Interviewer: The target is a bacterial DRTGG domain-containing protein, with this sequence: MTLNEIKDILQAEVLTSNFDTDMHIEKVCSTDLMSDVLAFSQSGDLLLTGLVDGAAVRTADIAHVKAIVFVRGKRPSKETITLADEKNIPLLATKLSMFETCGRLYVNKLQTSINAG

The starting design is a 76-residue minibinder: SRARRRRQIEVIRRMGDPAFNLLLEAADGMSPEELEAEGREMGVSEAEIAEVKELQRSNPSNDELKELIREFGRSQ

Predicted starting complex, target first:
Amino acid sequence: MTLNEIKDILQAEVLTSNFDTDMHIEKVCSTDLMSDVLAFSQSGDLLLTGLVDGAAVRTADIAHVKAIVFVRGKRPSKETITLADEKNIPLLATKLSMFETCGRLYVNKLQTSINAG
Amino acid sequence: SRARRRRQIEVIRRMGDPAFNLLLEAADGMSPEELEAEGREMGVSEAEIAEVKELQRSNPSNDELKELIREFGRSQ
């Protein structure tokens, strides 16, 4: 599934200036705990999270996450967006809850990397 | 060495969340002086600031320190 398709499914706003519409996503990690991202995500995952600070972007970079969707209408600071652009990690924001976000992606055949709970 | 790597992972495992966030900034290349200032502003203890600086010194490229953090995550 492409990142552009994910944006449309989630009715998401693109926050970063460099948005690769053709970026391919196969698996998803959903968590608010950065330790879970390090332990359970796979390289190339999409991260769904409510944590909007720079730690989310830095953790994503370390774990080789491809892109991040912030849920519940949360928006990171301009500094965090700039950091993500520097690391080539697209950021999106959706007003959907974590449950609705996961649900929409699941019915569109995205797989969880590991069910962390 | 493997023994040193194991000890470094144990240091990370014992960190509180503010210290771990400071370690993420260290892996992104923040200077030791900036780490001190940011760590104090975040309420990180002087002992934990010193640990972050030592991990950065012992893993002097950003990629080395990122790999240490990744290894810590996999050990969870």

How does it sit?

Designer: Mainly through its second and fifth helices. On the second, F20 meets target L38, L24 lies against target A55 and R58, and E25 also touches R58. D28 forms salt bridges with target R58 and K87, close to the like-charged D61. On the fifth, K66 pairs with target D61, I69 rests against target L38 and I62, and R70 hydrogen-bonds to target H64 and the I62 backbone.

All structures and outcomes here are computed, not measured. Each trial mutates the binder and is compared with the reference, the best design so far.

Interviewer: What does D28E do?

Designer: It is predicted to impair binding. Glutamate keeps the salt bridge with target K87 but loses the one with R58, while staying near D61. The charge is unchanged, so the shorter aspartate probably places its carboxylate better between the two positive groups.

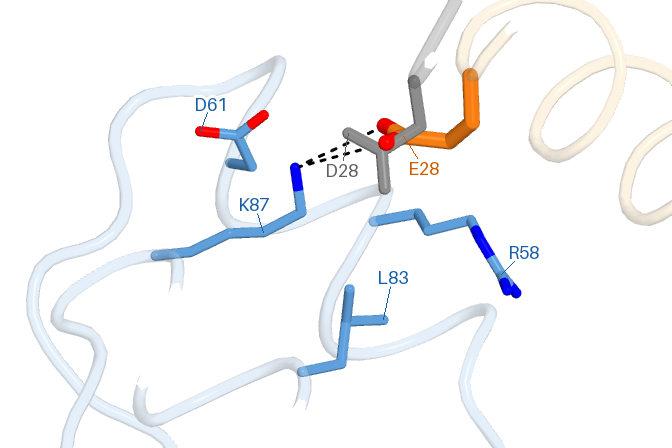
D28E beside target R58, D61, L83 and K87, with the old side chain gray, the new one orange and target residues blue. Dashes in these pictures mark polar contacts in a single prediction; the description keeps to bonds found in a majority of the models.

Interviewer: And L24V, on the same helix?

Designer: Predicted affinity rises, and this becomes the reference. Valine keeps target R58 and trades A55 for I62. Binder F20 now also reaches target M34 and S35, and binder N21 reaches A55, although binder R70 loses some packing against I62. The smaller side chain may let the helix settle more snugly.

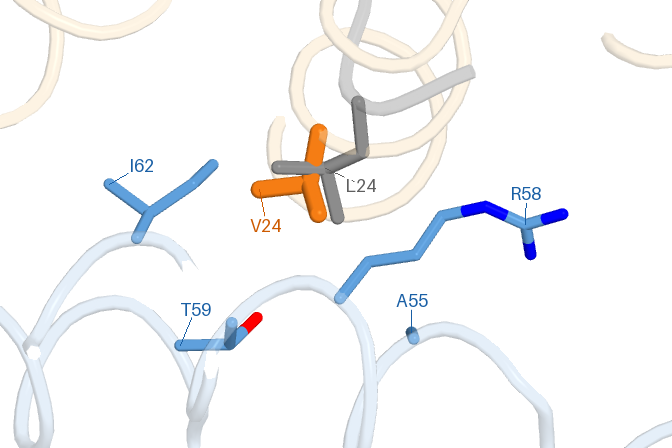
L24V with target A55, R58, T59 and I62.

Interviewer: What happens with F20L?

Designer: It ranks far lower. Leucine holds target S35 and L38 but not M34. Binder F72 loses its contact with target S35, and binder E25 with R58, despite added packing by binder R70. Leucine is hydrophobic too, so the ring's size and shape seem to matter.

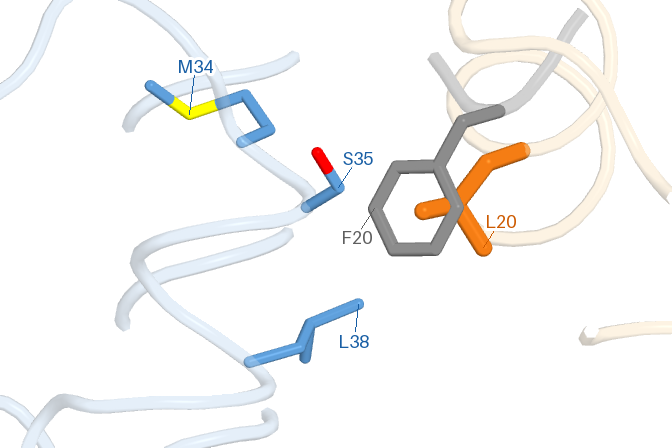
F20L with target M34, S35 and L38.

Interviewer: How does A27Q fare?

Designer: It is predicted to be strongly deleterious. Alanine only grazes target I62, and with glutamine the complex cannot be placed reliably. There may be no room for a longer, polar side chain, but I have no dependable new contacts to confirm that.

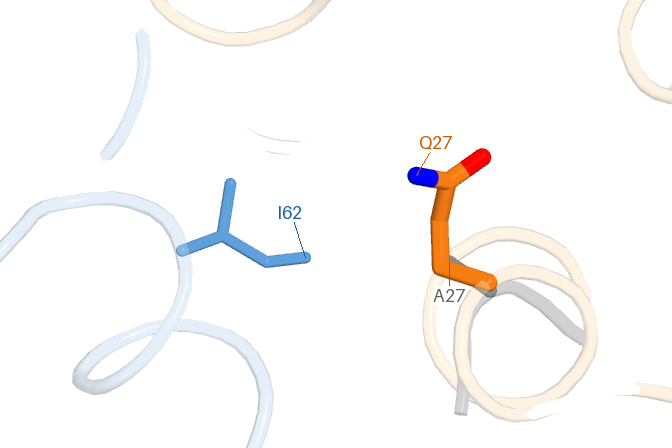
A27Q near target I62.

Interviewer: What about Q76Y, at the binder's C-terminus?

Designer: That is predicted to be neutral, so the reference stays. Glutamine touches target A39, and tyrosine adds F40. A contact made by a potentially mobile chain end may be worth little.

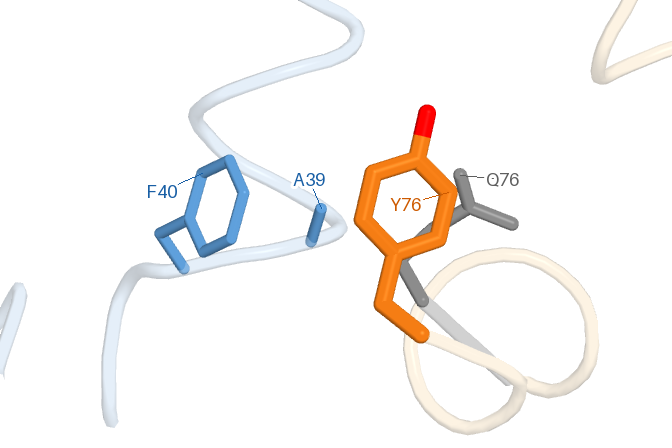
Q76Y with target A39 and F40.

Interviewer: What does F20R do?

Designer: Predicted affinity falls sharply. Arginine gives up target M34 and L38 and only brushes S35, and binder F72 loses S35 again. A flexible, charged side chain seems a poor substitute for a ring against this largely nonpolar patch.

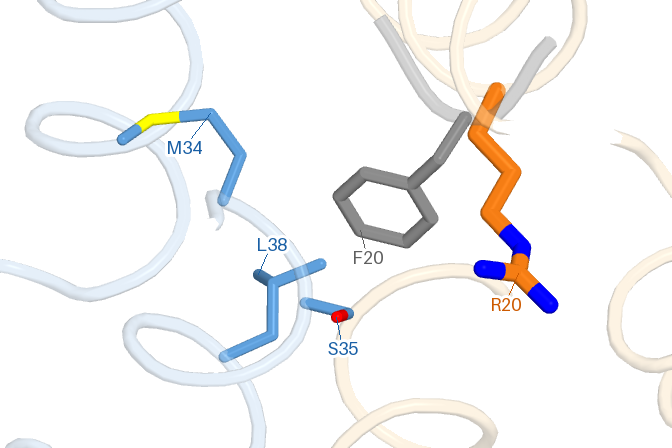
F20R with target M34, S35 and L38.

Interviewer: And D17S together with N21Q?

Designer: The pair ranks much lower. In the reference, D17 lightly touches target L33 and N21 lies against target A55. The variant has no trustworthy bound arrangement, so I can't say whether shortening one side chain, lengthening the other or both is responsible.

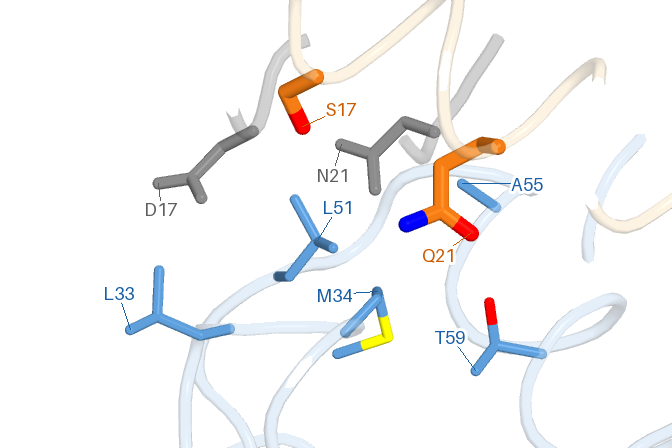
D17S and N21Q with target L33, M34, L51, A55 and T59.

Interviewer: How does E25T compare?

Designer: It is expected to enhance affinity and is carried forward. Threonine touches target R58 just as glutamate does, so the contacts don't explain the gain. Glutamate makes no salt bridge there, which suggests its charge is dispensable.

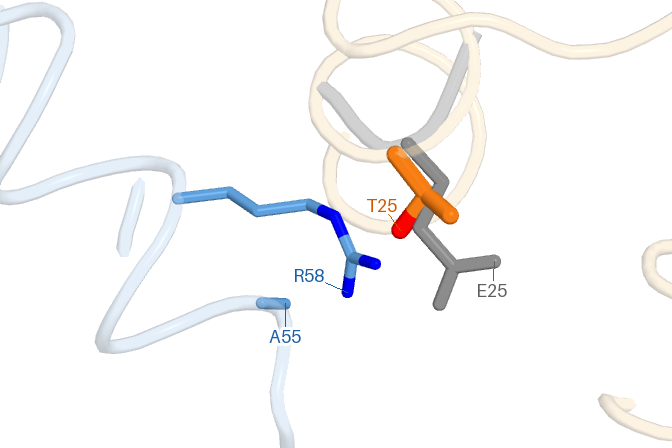
E25T with target A55 and R58.

Interviewer: With T25 in place, what does F20L do?

Designer: It is predicted to impair binding, though less severely than before. Leucine again misses target M34, and binder F72 again loses target S35. The same losses in two backgrounds suggest that the phenylalanine both covers its own patch and supports the neighboring contact.

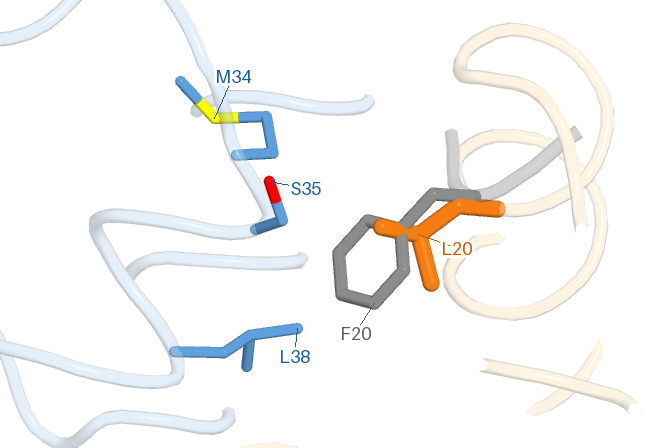
F20L in the T25 background, with target M34, S35 and L38.

Interviewer: And A47R, on the fourth helix?

Designer: Predicted affinity is essentially unchanged, and the reference keeps alanine. Neither side chain makes a lasting contact with the target, so the added charge has no evident partner there.

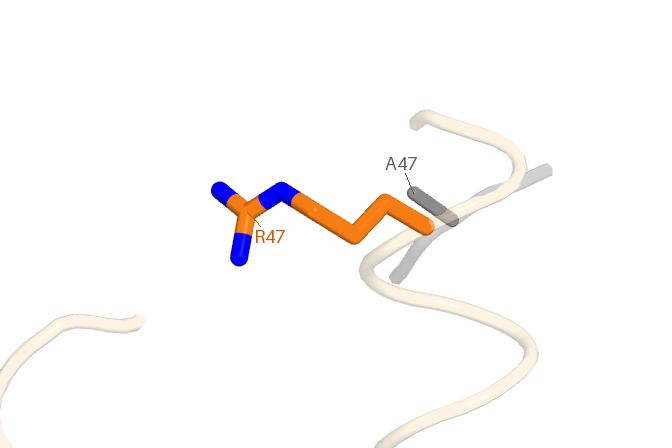
A47R, with no target residue close enough to be drawn.

Interviewer: What comes of T25Y with P60A?

Designer: Together they are predicted to be beneficial, and both enter the reference. Where threonine touches only target R58, tyrosine spreads across D53, G54, A55 and R58, hydrogen-bonding to D53 and the G54 backbone. Binder D17 settles against target L33, though binder E38 comes near the like-charged D53. Position 60, in a binder loop, has no stable target contact either way. Tyrosine is the likelier contributor, but this trial doesn't separate the two.

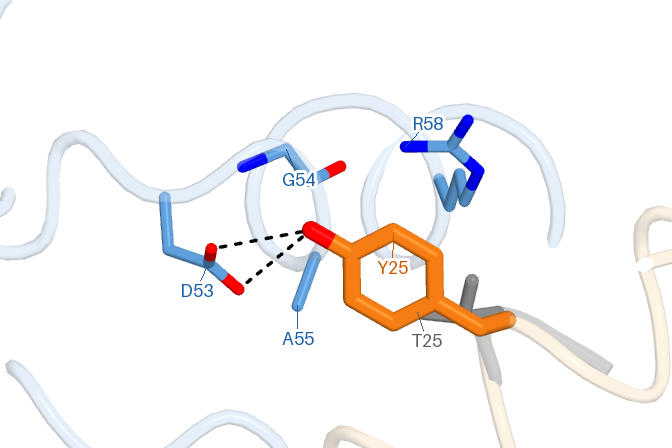
T25Y with target D53, G54, A55 and R58.

Interviewer: What does Y25M do from there?

Designer: It is expected to reduce affinity. Methionine retains only target R58 and loses both hydrogen bonds, and moving binder E38 away from target D53 doesn't compensate. Since A60 is still present, this isolates a preference for tyrosine over methionine, plausibly because it combines a broad ring with a hydroxyl.

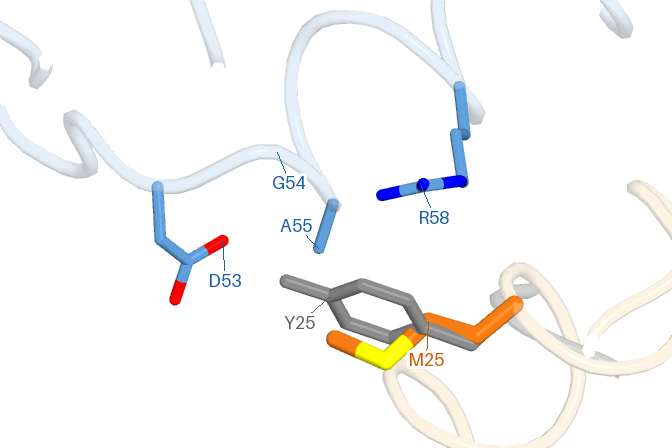
Y25M with target D53, G54, A55 and R58.

Interviewer: How about D28W with R70M?

Designer: The combination ranks far lower. Tryptophan touches target R58, D61, L83 and K87 but cannot make aspartate's salt bridges. Methionine rests against target I62 without arginine's hydrogen bond to its backbone. Binder K66 also loses its salt bridge with target D61, and binder V24 its contact with I62. Bulk apparently doesn't replace these polar interactions, though the blame can't be divided between the mutations.

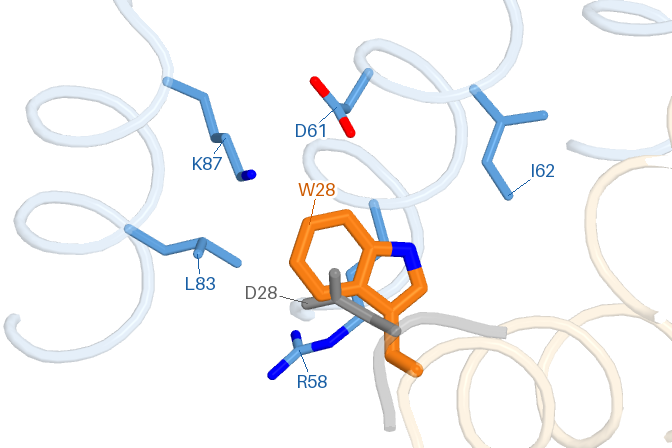
D28W with target R58, D61, I62, L83 and K87.

Interviewer: And F72I, on the fifth helix?

Designer: Predicted affinity drops steeply. Phenylalanine lies against target S35, whereas isoleucine makes no sustained target contact. The shorter, branched side chain probably can't reach. That is a large effect for the contact lost, so the ring may also help organize the binder's own surface.

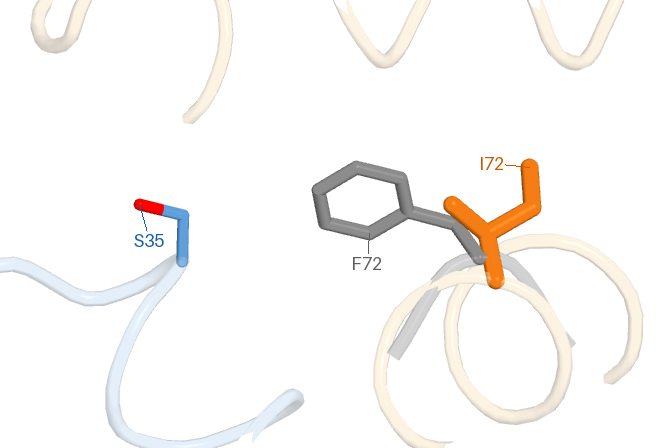
F72I near target S35.

Interviewer: What happens with Y25L and F72R?

Designer: They are predicted to impair binding severely, and no reliable complex emerges. The mutations remove the ring and hydroxyl facing target D53 and G54, along with the ring against target S35. Earlier single substitutions at both positions rank lower, so either could contribute.

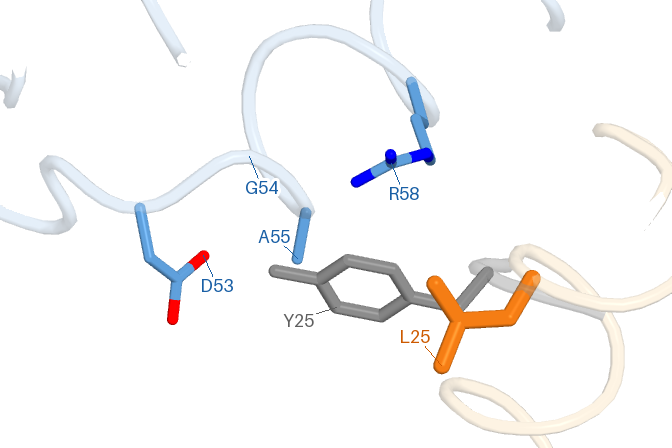
Y25L with target D53, G54, A55 and R58.

Interviewer: And F20L combined with D28N?

Designer: This pair is expected to reduce affinity greatly. Leucine again lacks the contact with target M34. Asparagine touches target R58 and hydrogen-bonds to K87, but being uncharged it forms neither salt bridge. Binder Y25 loses its hydrogen bond to the target G54 backbone and its packing against D53, and binder D17 leaves L33. F20L ranks lower by itself in earlier backgrounds, so the cost of D28N is uncertain.

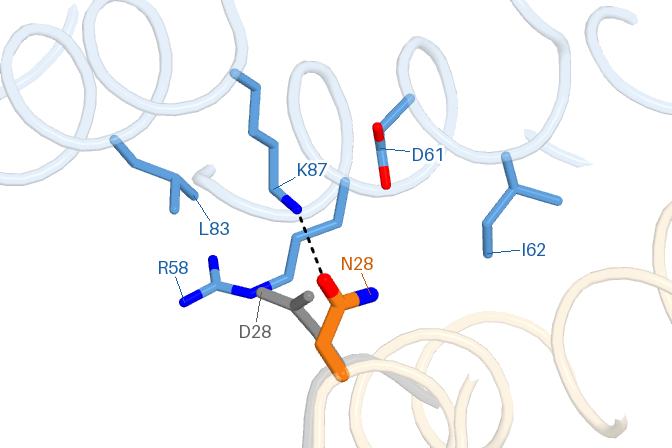
D28N with target R58, D61, I62, L83 and K87.

Interviewer: What about D17Q with V24L?

Designer: Predicted affinity falls a long way. Glutamine loses aspartate's contact with target L33, and leucine shifts from target I62 back to A55. Binder F20 loses target M34 and S35, and binder N21 loses A55. That reverses the gains seen with L24V and suggests leucine holds the helix in a poorer position, although D17Q may contribute too.

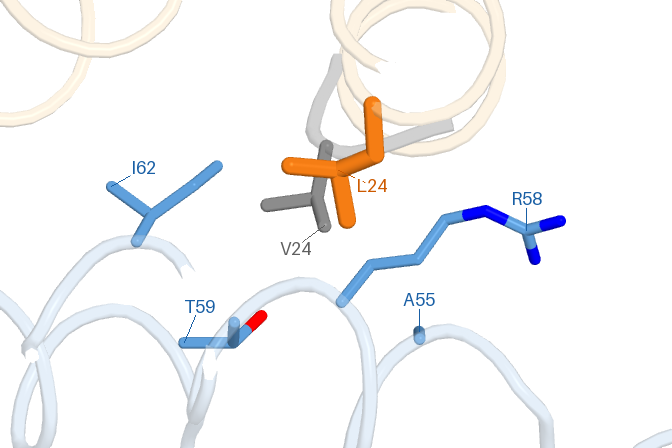
V24L with target A55, R58, T59 and I62.

Interviewer: How do Y25E and D28E fare together?

Designer: They are predicted to be highly deleterious, and the binder's placement is too uncertain to read contacts from. Glutamate at 25 removes the ring and could bring negative charge near target D53, while D28E alone costs the salt bridge to target R58 in the starting design. Both are plausible causes.

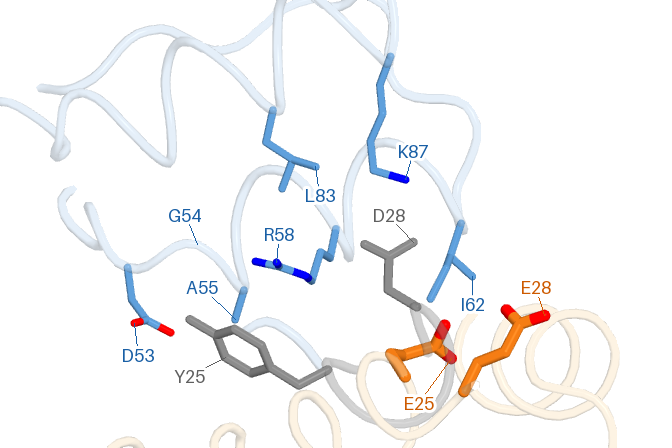
Y25E and D28E laid onto the reference's pose, with target D53, G54, A55, R58, I62, L83 and K87.

Interviewer: Which design comes out best overall?

Designer: The one carrying L24V, E25Y by way of threonine, and P60A. It ranks far higher than the start, and its interface is predicted with confidence. Its sequence is: SRARRRRQIEVIRRMGDPAFNLLVYAADGMSPEELEAEGREMGVSEAEIAEVKELQRSNASNDELKELIREFGRSQ

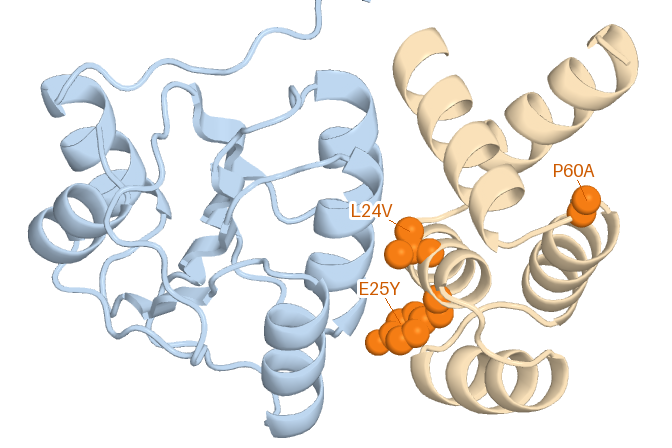
The final complex, with the target pale blue, the binder pale orange and side chains that differ from the start as orange spheres.

Interviewer: So what does this target want from a binder?

Designer: The predictions favor aromatic rings at three binder positions: phenylalanine at 20 against target M34, S35 and L38, phenylalanine at 72 against S35, and tyrosine at 25, hydrogen-bonding to D53 and the G54 backbone. They favor compact side chains nearby, with valine at 24 against target R58 and I62, and alanine at 27. At 28 they favor aspartate, which bridges target R58 and K87.

The best design also keeps binder K66 paired with target D61, I69 against target L38 and I62, and R70 bonded to the I62 backbone, though no trial tests these individually. The same caution applies to binder D17 and N21.

The changes to avoid, by these predictions, are replacing the rings with aliphatic or charged side chains, enlarging 24 or 27, and disturbing the salt bridges at 28. Extra bulk at the C-terminus or charge away from the interface brings no predicted gain in these trials.